Researcher: The starting design is an antibody Fv against a DUF5678 domain-containing protein from a Gemmatimonadota bacterium.

Target: MDKDYVKEVIEGLGGAKVLMDEMDEYHEIVARMRKERPSLVERHPDKWVAMGQKGVLAIGDSMDEVLREVESQGLHGTDVVMDFLDTDPPLLIL

Starting design: VH: QVQLKQSGPGLVQPGGSLSITCTVSGFSLTDYGVHWVRQSPGKGLEWLGVIRPSGKTYYNTPFTSRLSINKDNSKSQVFFKMNSLQSNDTAIYYCARNEIRTLPGMGYWGQGTLVTVSA VL: DIQMTQSPVILSVSPGERVSFSCRASQSVDIFFHWYQQRTNGSPRLLIKYAVLDESGIPSRFSGSGSGTDFTLSINSVESEDIADYYCQQTFLRPYTFGAGTKLELK

The two are predicted to dock like this:
């Protein structure tokens, strides 16, 4: 892991006034996506998915379609974790 | 200079209650959360809970029925109270502050409070 | 809860030796991972924050590496004041769990 990259991430989060509660909630959604992803890839290969606090909110053929469905439910793209359900995902960089 | 100073050691009878005051200086409780962690031979270091700048609290699940964390921002004090102590609650109890205002990671620790639960 | 598994339980070394401490998380914690030092009768002391970043005032002989699930703390040349217990902690998900610790002791 690159120290300079990590410093920039941490400095950005501290400077953006991100609340600990919001970061905790985001991490819970990320963890849920990771847990459910293998099953989602099997059932919905090559689809976009939006995950929220209560589970999958939308699945579709494009990110725009999924975002519109999320917005129709009264949420914003910043309230969800978005992922493309390919069978060979890139390495997570964070 | 950031400091967290804890009230002194306690002897508690089984079934009794524990109260620890963490008095802070060098920062505002409206800017940083304060965590509570205990250390025992049986469980090692164990995160118990946190009080956020907003006053919102989160407790580790086994303690939700018997742990209460409160604060007084104007007095720079955080109050830890735990009820129904048993012998396996014997431990050193610490208060600790987030290292970074918005992110957890405990950069500053109190000196610890030894709590002994005995018959 | 995320389990943090430290190994080995005890490291016995002579001054000047290089040592490494291992910690494994039961699921990815990204960079929300920290190392602490605790000397006899002392409070825990933050050494390495966010897997790789040195805390202010920490000697340069300490370094952290890893991300996700596998993390390493290294001391490139052990000094006698480094004799202590070392703990890892994740802060990705509540409860913010610690490893059981590795004791560094002198041969």
């Amino acid at each position: 892991m690159d120290k300079d990259y990590v410093k920039e991430v941490i400095e950005g989060l501290g400077g953006a006034k991100v609340l600990m509660d919001e970061m905790d909630e985001y991490h819970e959604i990320v963890a849920r996506m990771r847990k459910e992803r293998p099953s989602l890839v099997e059932r919905h290969p090559d689809k976009w998915v939006a995950m929220g606090q209560k589970g999958v909110l939308a699945i579709g053929d494009s990110m725009d379609e999924v975002l519109r469905e999320v917005e129709s439910q009264g949420l914003h793209g910043t309230d969800v974790v978005m992922d493309f359900l390919d069978t060979d995902p890139p390495l997570l960089i964070l | 200079q950031v400091q967290l100073k804890q009230s002194g050691p306690g002897l508690v009878q089984p079934g009794g209650s524990l109260s620890i005051t963490c008095t802070v200086s060098g920062f505002s409780l409206t800017d940083y959360g304060v965590h509570w962690v205990r250390q025992s031979p049986g469980k090692g270091l164990e995160w118990l809970g946190v009080i956020r700048p907003s006053g919102k609290t989160y407790y580790n699940t086994p303690f939700t029925s018997r742990l209460s964390i409160n604060k007084d921002n104007s007095k720079s004090q955080v109050f830890f109270k735990m009820n129904s102590l048993q012998s396996n609650d014997t431990a050193i109890y610490y208060c600790a502050r987030n290292e970074i205002r918005t992110l957890p990671g405990m950069g500053y620790w109190g000196q610890g409070t030894l709590v002994t639960v005995s018959a | 809860d995320i389990q943090m598994t430290q190994s080995p339980v005890i490291l016995s070394v002579s001054p000047g030796e290089r040592v490494s401490f291992s910690c494994r998380a039961s699921q990815s914690v990204d960079i929300f991972f920290h190392w602490y030092q605790q000397r006899t009768n002392g409070s825990p002391r933050l050494l390495i924050k966010y897997a790789v970043l040195d805390e202010s005032g920490i000697p340069s002989r300490f370094s952290g590496s890893g991300s996700g699930t596998d993390f390493t703390l290294s001391i490139n040349s052990v000094e006698s004041e480094d004799i202590a217990d070392y703990y890892c902690q994740q802060t990705f998900l509540r409860p913010y769990t610690f490893g059981a610790g590795t004791k560094l002791e002198l041969k």

How does it sit?

Modeller: On a largely helical surface. The heavy chain (HC) covers target M20 and reaches I10 and L13. The light chain (LC) covers V6, I10 and H27, with salt bridges to K3, D24, E28 and R34. Numbering is sequential along each chain. All structures and outcomes here are predictions, and real binding may differ.

Researcher: LC D54 pairs with target K3, and LC R94 with D24 and E28. What does D54W/R94Y do?

Modeller: Predicted affinity is much lower, with no reliable pose. Neutral aromatics probably cannot replace those salt bridges.

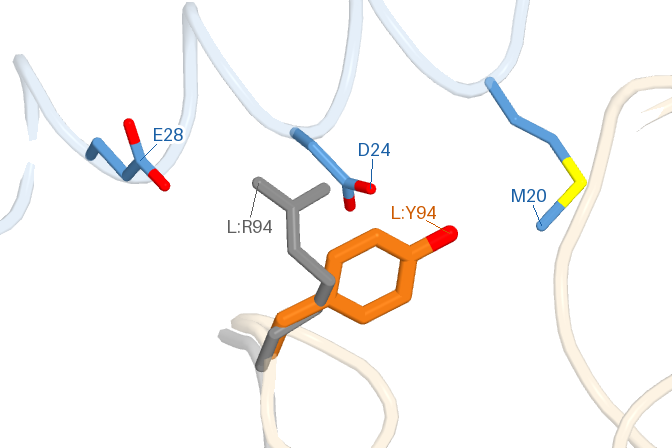
LC R94Y overlaid on the earlier pose near target D24 and E28, with the old side chain gray, the new orange and the target blue. Each close-up shows one of several predicted models, with close polar atoms joined by dashes; a bond that most other predictions lack is treated as absent in the text.

Researcher: HC T102 touches target K17, L103 meets I10 and L13, and P104 grazes M20. LC F92 contacts H27 and V30. What about HC T102Y/L103W/P104F with LC F92Y?

Modeller: This mutant has far lower predicted affinity and no dependable placement. Three new aromatics may overcrowd CDR-H3.

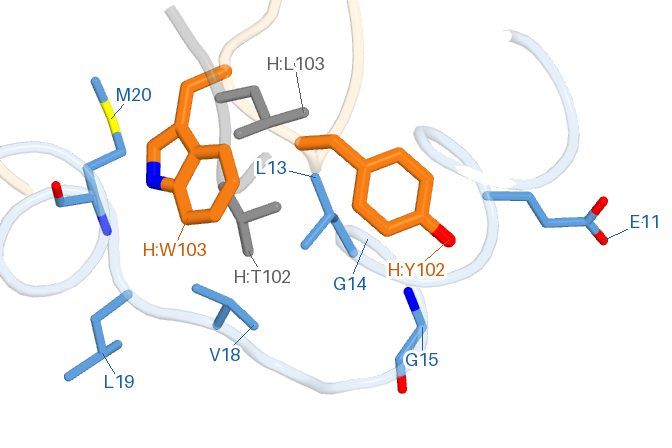
HC T102Y/L103W overlaid on the earlier pose near target L13, V18 and M20.

Researcher: And LC S28G/R94H? S28's backbone hydrogen-bonds to target R34, and R94 bridges D24 and E28.

Modeller: Predicted affinity is much lower, and the pose uncertain. Histidine, shorter and mostly neutral, likely suits that acidic pair poorly.

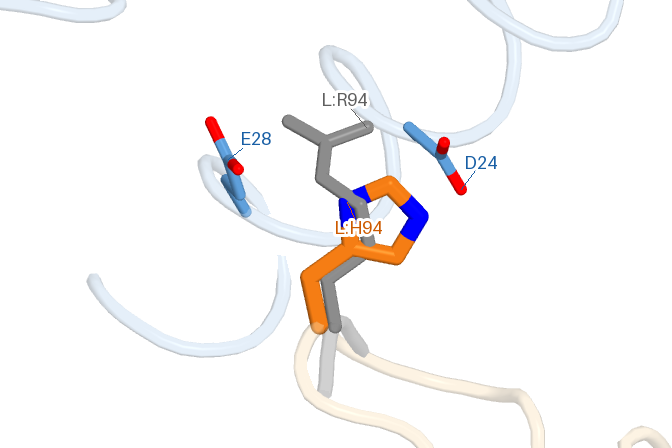
LC R94H overlaid on the earlier pose near target D24 and E28.

Researcher: HC Y58 brushes target D21, while LC F92 rests against H27 and V30. How does HC Y58E with LC F92N fare?

Modeller: Far lower in predicted affinity, without a convincing pose. Glutamate may repel D21, and asparagine gives up hydrophobic surface.

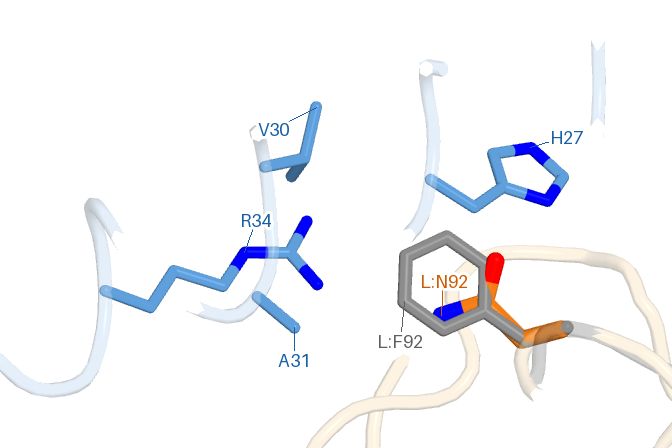
LC F92N overlaid on the earlier pose near target H27 and V30.

Researcher: Suppose HC K56H, where lysine skims target D21, accompanies LC F92I at that H27 and V30 contact?

Modeller: Predicted affinity is again much lower, and placement unresolved. Hydrophobicity alone may not replace the flat ring, though K56H could also be responsible.

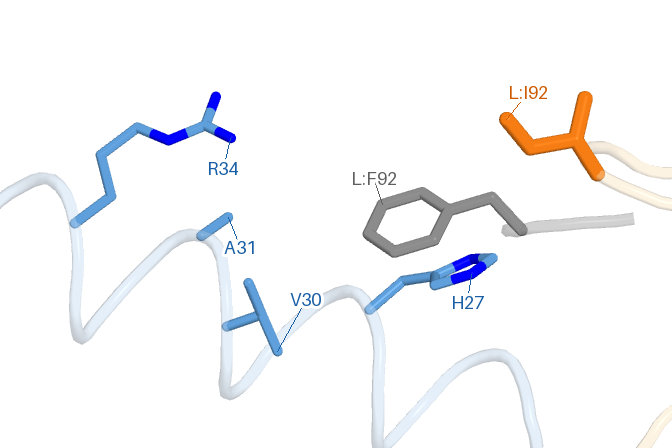
LC F92I near target H27 and V30.

Researcher: HC N98 contacts target M20, and T102 contacts K17. LC Q27 grazes A31, and L93 covers H27, E28 and A31. What about HC N98V/T102F with LC Q27W/L93Q?

Modeller: The combination gives far lower predicted affinity and no trustworthy pose. Bulk at HC 102 or polarity at LC 93 might be the cost.

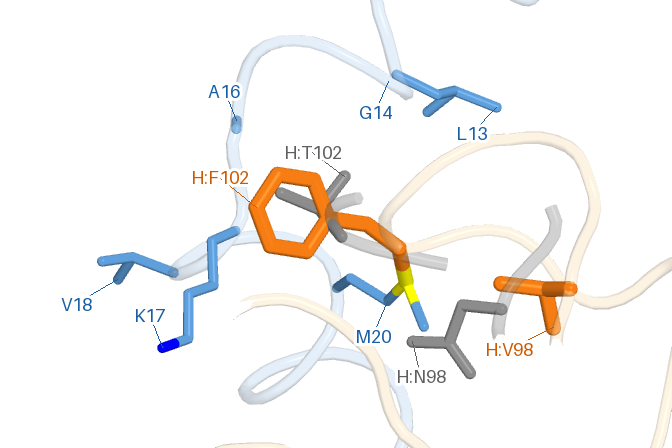
HC N98V/T102F near target K17 and M20.

Researcher: HC L103 lies against target I10 and L13, and LC D30 pairs with R34. What follows from HC L103R with LC D30S?

Modeller: Much lower predicted affinity, with no settled arrangement. Putting charge on a hydrophobic patch and removing a salt bridge could both hurt.

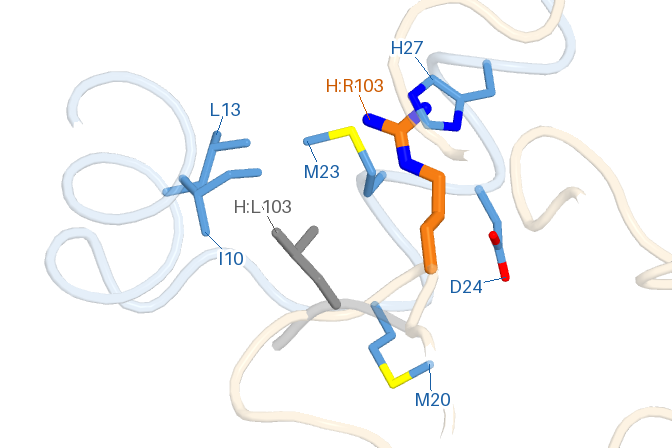
HC L103R overlaid on the earlier pose near target I10 and L13.

Researcher: LC F32 touches target H27, and LC A51 has no steady contact. What does F32W/A51V do?

Modeller: Predicted affinity is higher, making this the running best. W32 spans target I10, L13, M23 and H27, hydrogen-bonding to H27. V51 reaches M1, and LC I31 gains V9. The larger side chains probably fill spare room, though their contributions cannot be separated.

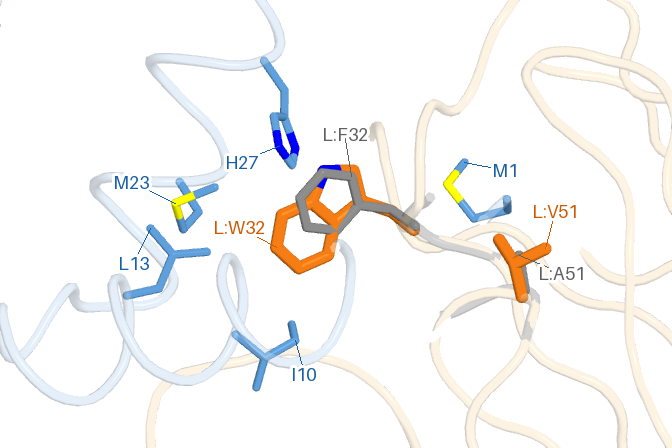
LC F32W/A51V near target M1, I10, L13, M23 and H27.

Researcher: On that background, LC D54 pairs with target K3, and L93 contacts H27 and E28. What about D54N/L93Y?

Modeller: Predicted affinity is far lower, and the pose unreliable. Asparagine keeps the shape but loses the charge, and tyrosine may crowd the helix.

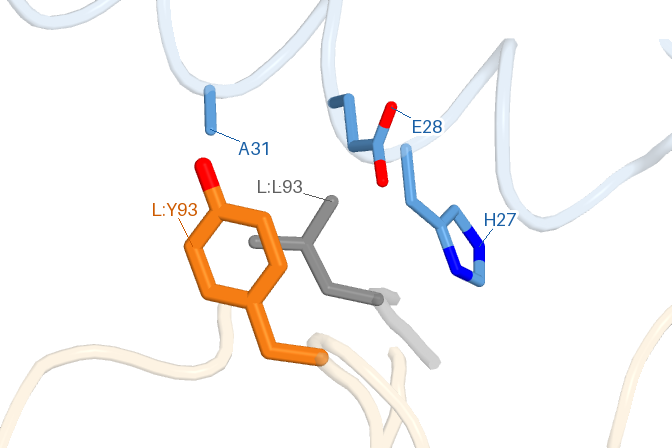
LC L93Y near target H27, E28 and A31.

Researcher: What of HC L103I with LC Y50E/F92G/Y96R? L103 meets target I10 and L13, Y50 meets I10, F92 covers H27 and V30, and Y96 hydrogen-bonds to D24.

Modeller: Its predicted affinity is much lower, with no clear placement. Removing three aromatics plausibly strips away too much packing.

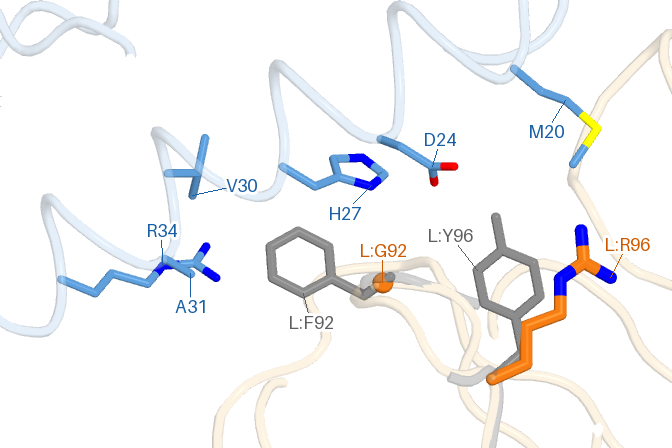
LC F92G/Y96R overlaid on the earlier pose near target D24, H27 and V30.

Researcher: HC Y58 now hydrogen-bonds to target D21, R101 lacks steady contacts, and T102 lies along V18, L19 and M20 with hydrogen bonds. LC S28's backbone bonds to R34. What about HC Y58N/R101E/T102G with LC S28P?

Modeller: With higher predicted affinity, this becomes the running best. N58 leaves D21, and the others make only glancing contacts: E101 around target K17, G102 with A16 and M20, and P28 with R34. LC L93 regains A31, but LC I31 loses V6 and W32 loses I10. These contacts do not explain the gain.

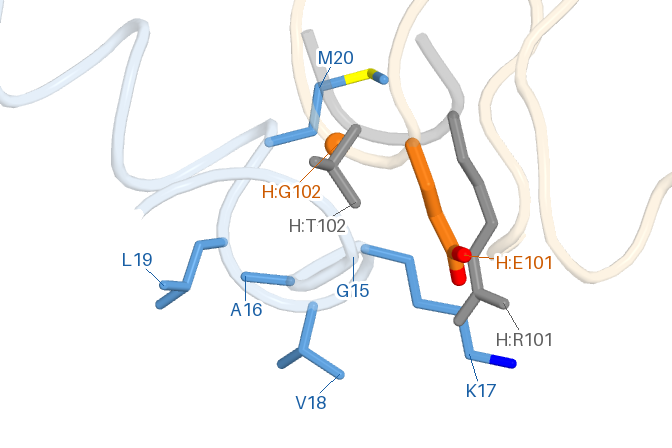
HC R101E/T102G near target A16, K17 and M20.

Researcher: HC T30's backbone bonds to target K17, and L103 contacts I10 and L13. LC P28 brushes R34, and Y96 bonds to D24. How does HC T30I/L103N with LC P28A/Y96G compare?

Modeller: Predicted affinity is far lower, and no pose is convincing. Losing leucine's packing and tyrosine's hydrogen bond may be why.

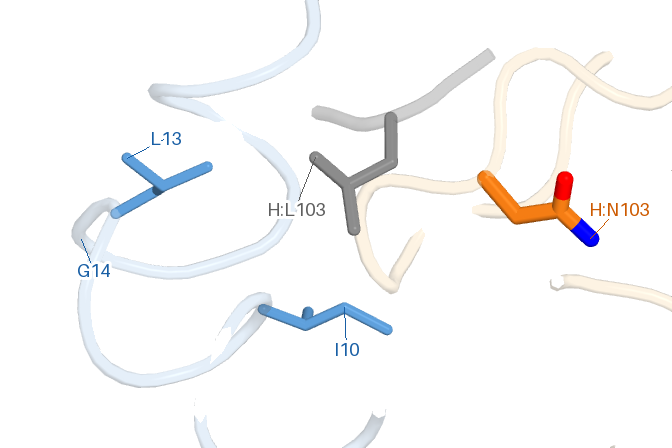
HC L103N near target I10 and L13.

Researcher: And HC R52Q/G102Y? R52 touches target M20 and bridges D21 and D24, while G102 skims A16 and M20.

Modeller: The pair has much lower predicted affinity and an uncertain pose. Glutamine cannot make those salt bridges, and tyrosine may crowd the target's loop.

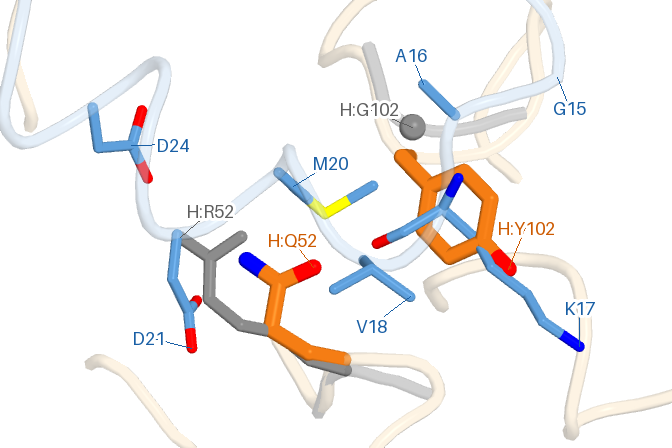
HC R52Q/G102Y overlaid on the earlier pose near target M20, D21 and D24.

Researcher: HC L103, LC I31 and LC Y50 all contact target I10, and LC Y96 bonds to D24. What about HC L103I with LC I31R/Y50W/Y96F?

Modeller: Predicted affinity is far lower, without a dependable pose. Charge and bulk may disturb packing around I10, and phenylalanine lacks the hydroxyl for D24.

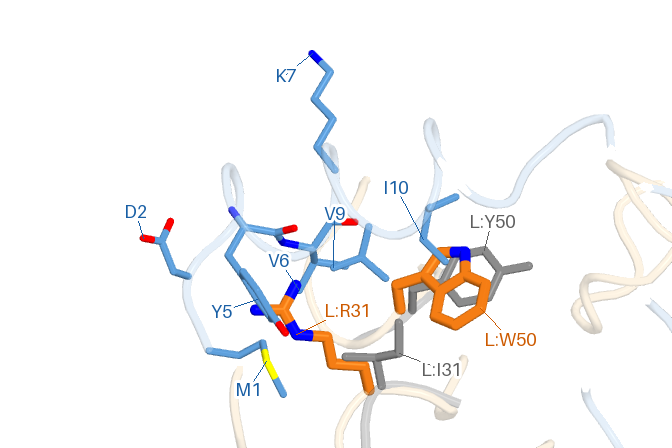
LC I31R/Y50W overlaid on the earlier pose near target M1, V6 and I10.

Researcher: HC I100 grazes target I10 and G14, and HC G105 has no steady contact. What does I100L/G105A do?

Modeller: Predicted affinity is higher, so both mutations join the running best. L100 only brushes G14, and A105 still lacks steady contact. However, HC E101 now rests on target L19 and hydrogen-bonds to M20's backbone, while HC G102 bonds backbone to backbone with V18. The effect may be indirect, through CDR-H3's shape.

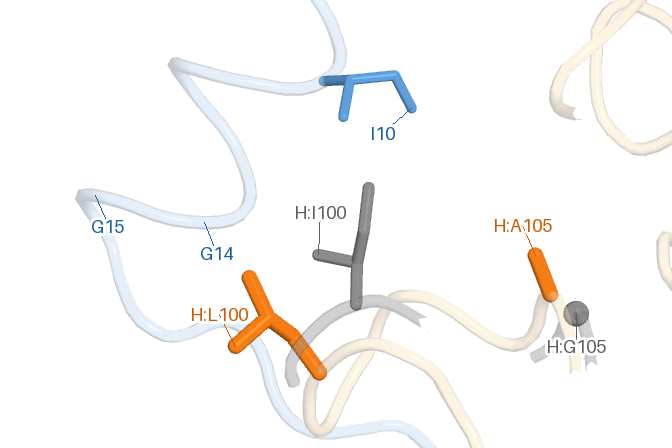
HC I100L/G105A near target I10 and G14.

Researcher: Which design is best overall?

Modeller: That one, carrying HC Y58N/I100L/R101E/T102G/G105A and LC S28P/F32W/A51V. Its predicted affinity is much higher than the starting design's, with moderate confidence in the interface.

Final design: VH: QVQLKQSGPGLVQPGGSLSITCTVSGFSLTDYGVHWVRQSPGKGLEWLGVIRPSGKTNYNTPFTSRLSINKDNSKSQVFFKMNSLQSNDTAIYYCARNELEGLPAMGYWGQGTLVTVSA VL: DIQMTQSPVILSVSPGERVSFSCRASQPVDIWFHWYQQRTNGSPRLLIKYVVLDESGIPSRFSGSGSGTDFTLSINSVESEDIADYYCQQTFLRPYTFGAGTKLELK

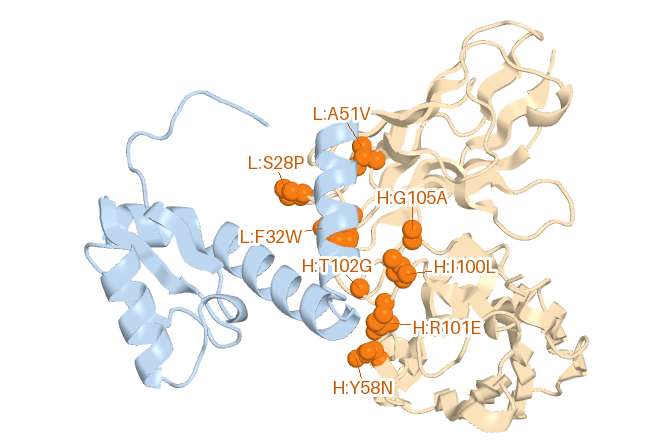
The final complex, with the target pale blue, the binder pale orange and changed side chains as orange spheres.

Researcher: What does this target want from a binder?

Modeller: The predictions favor complementary charges: HC R52 and K56 at target D21, HC R52 and LC R94 at D24, with R94 also reaching E28, and LC D54 and D30 at K3 and R34. LC Y96 adds a hydrogen bond to D24.

They also favor hydrophobic cover: HC L103, LC I31 and LC Y50 around target I10, LC V51, V52 and L53 along M1 to K7, and LC W32, F92 and L93 around H27. A small residue at HC 102 appears to suit the loop at target V18.

They argue against neutralizing salt bridges, replacing HC L103 or LC F92, or putting aromatics at HC 102. Every mutant combines mutations, however, so no single position's preference is isolated.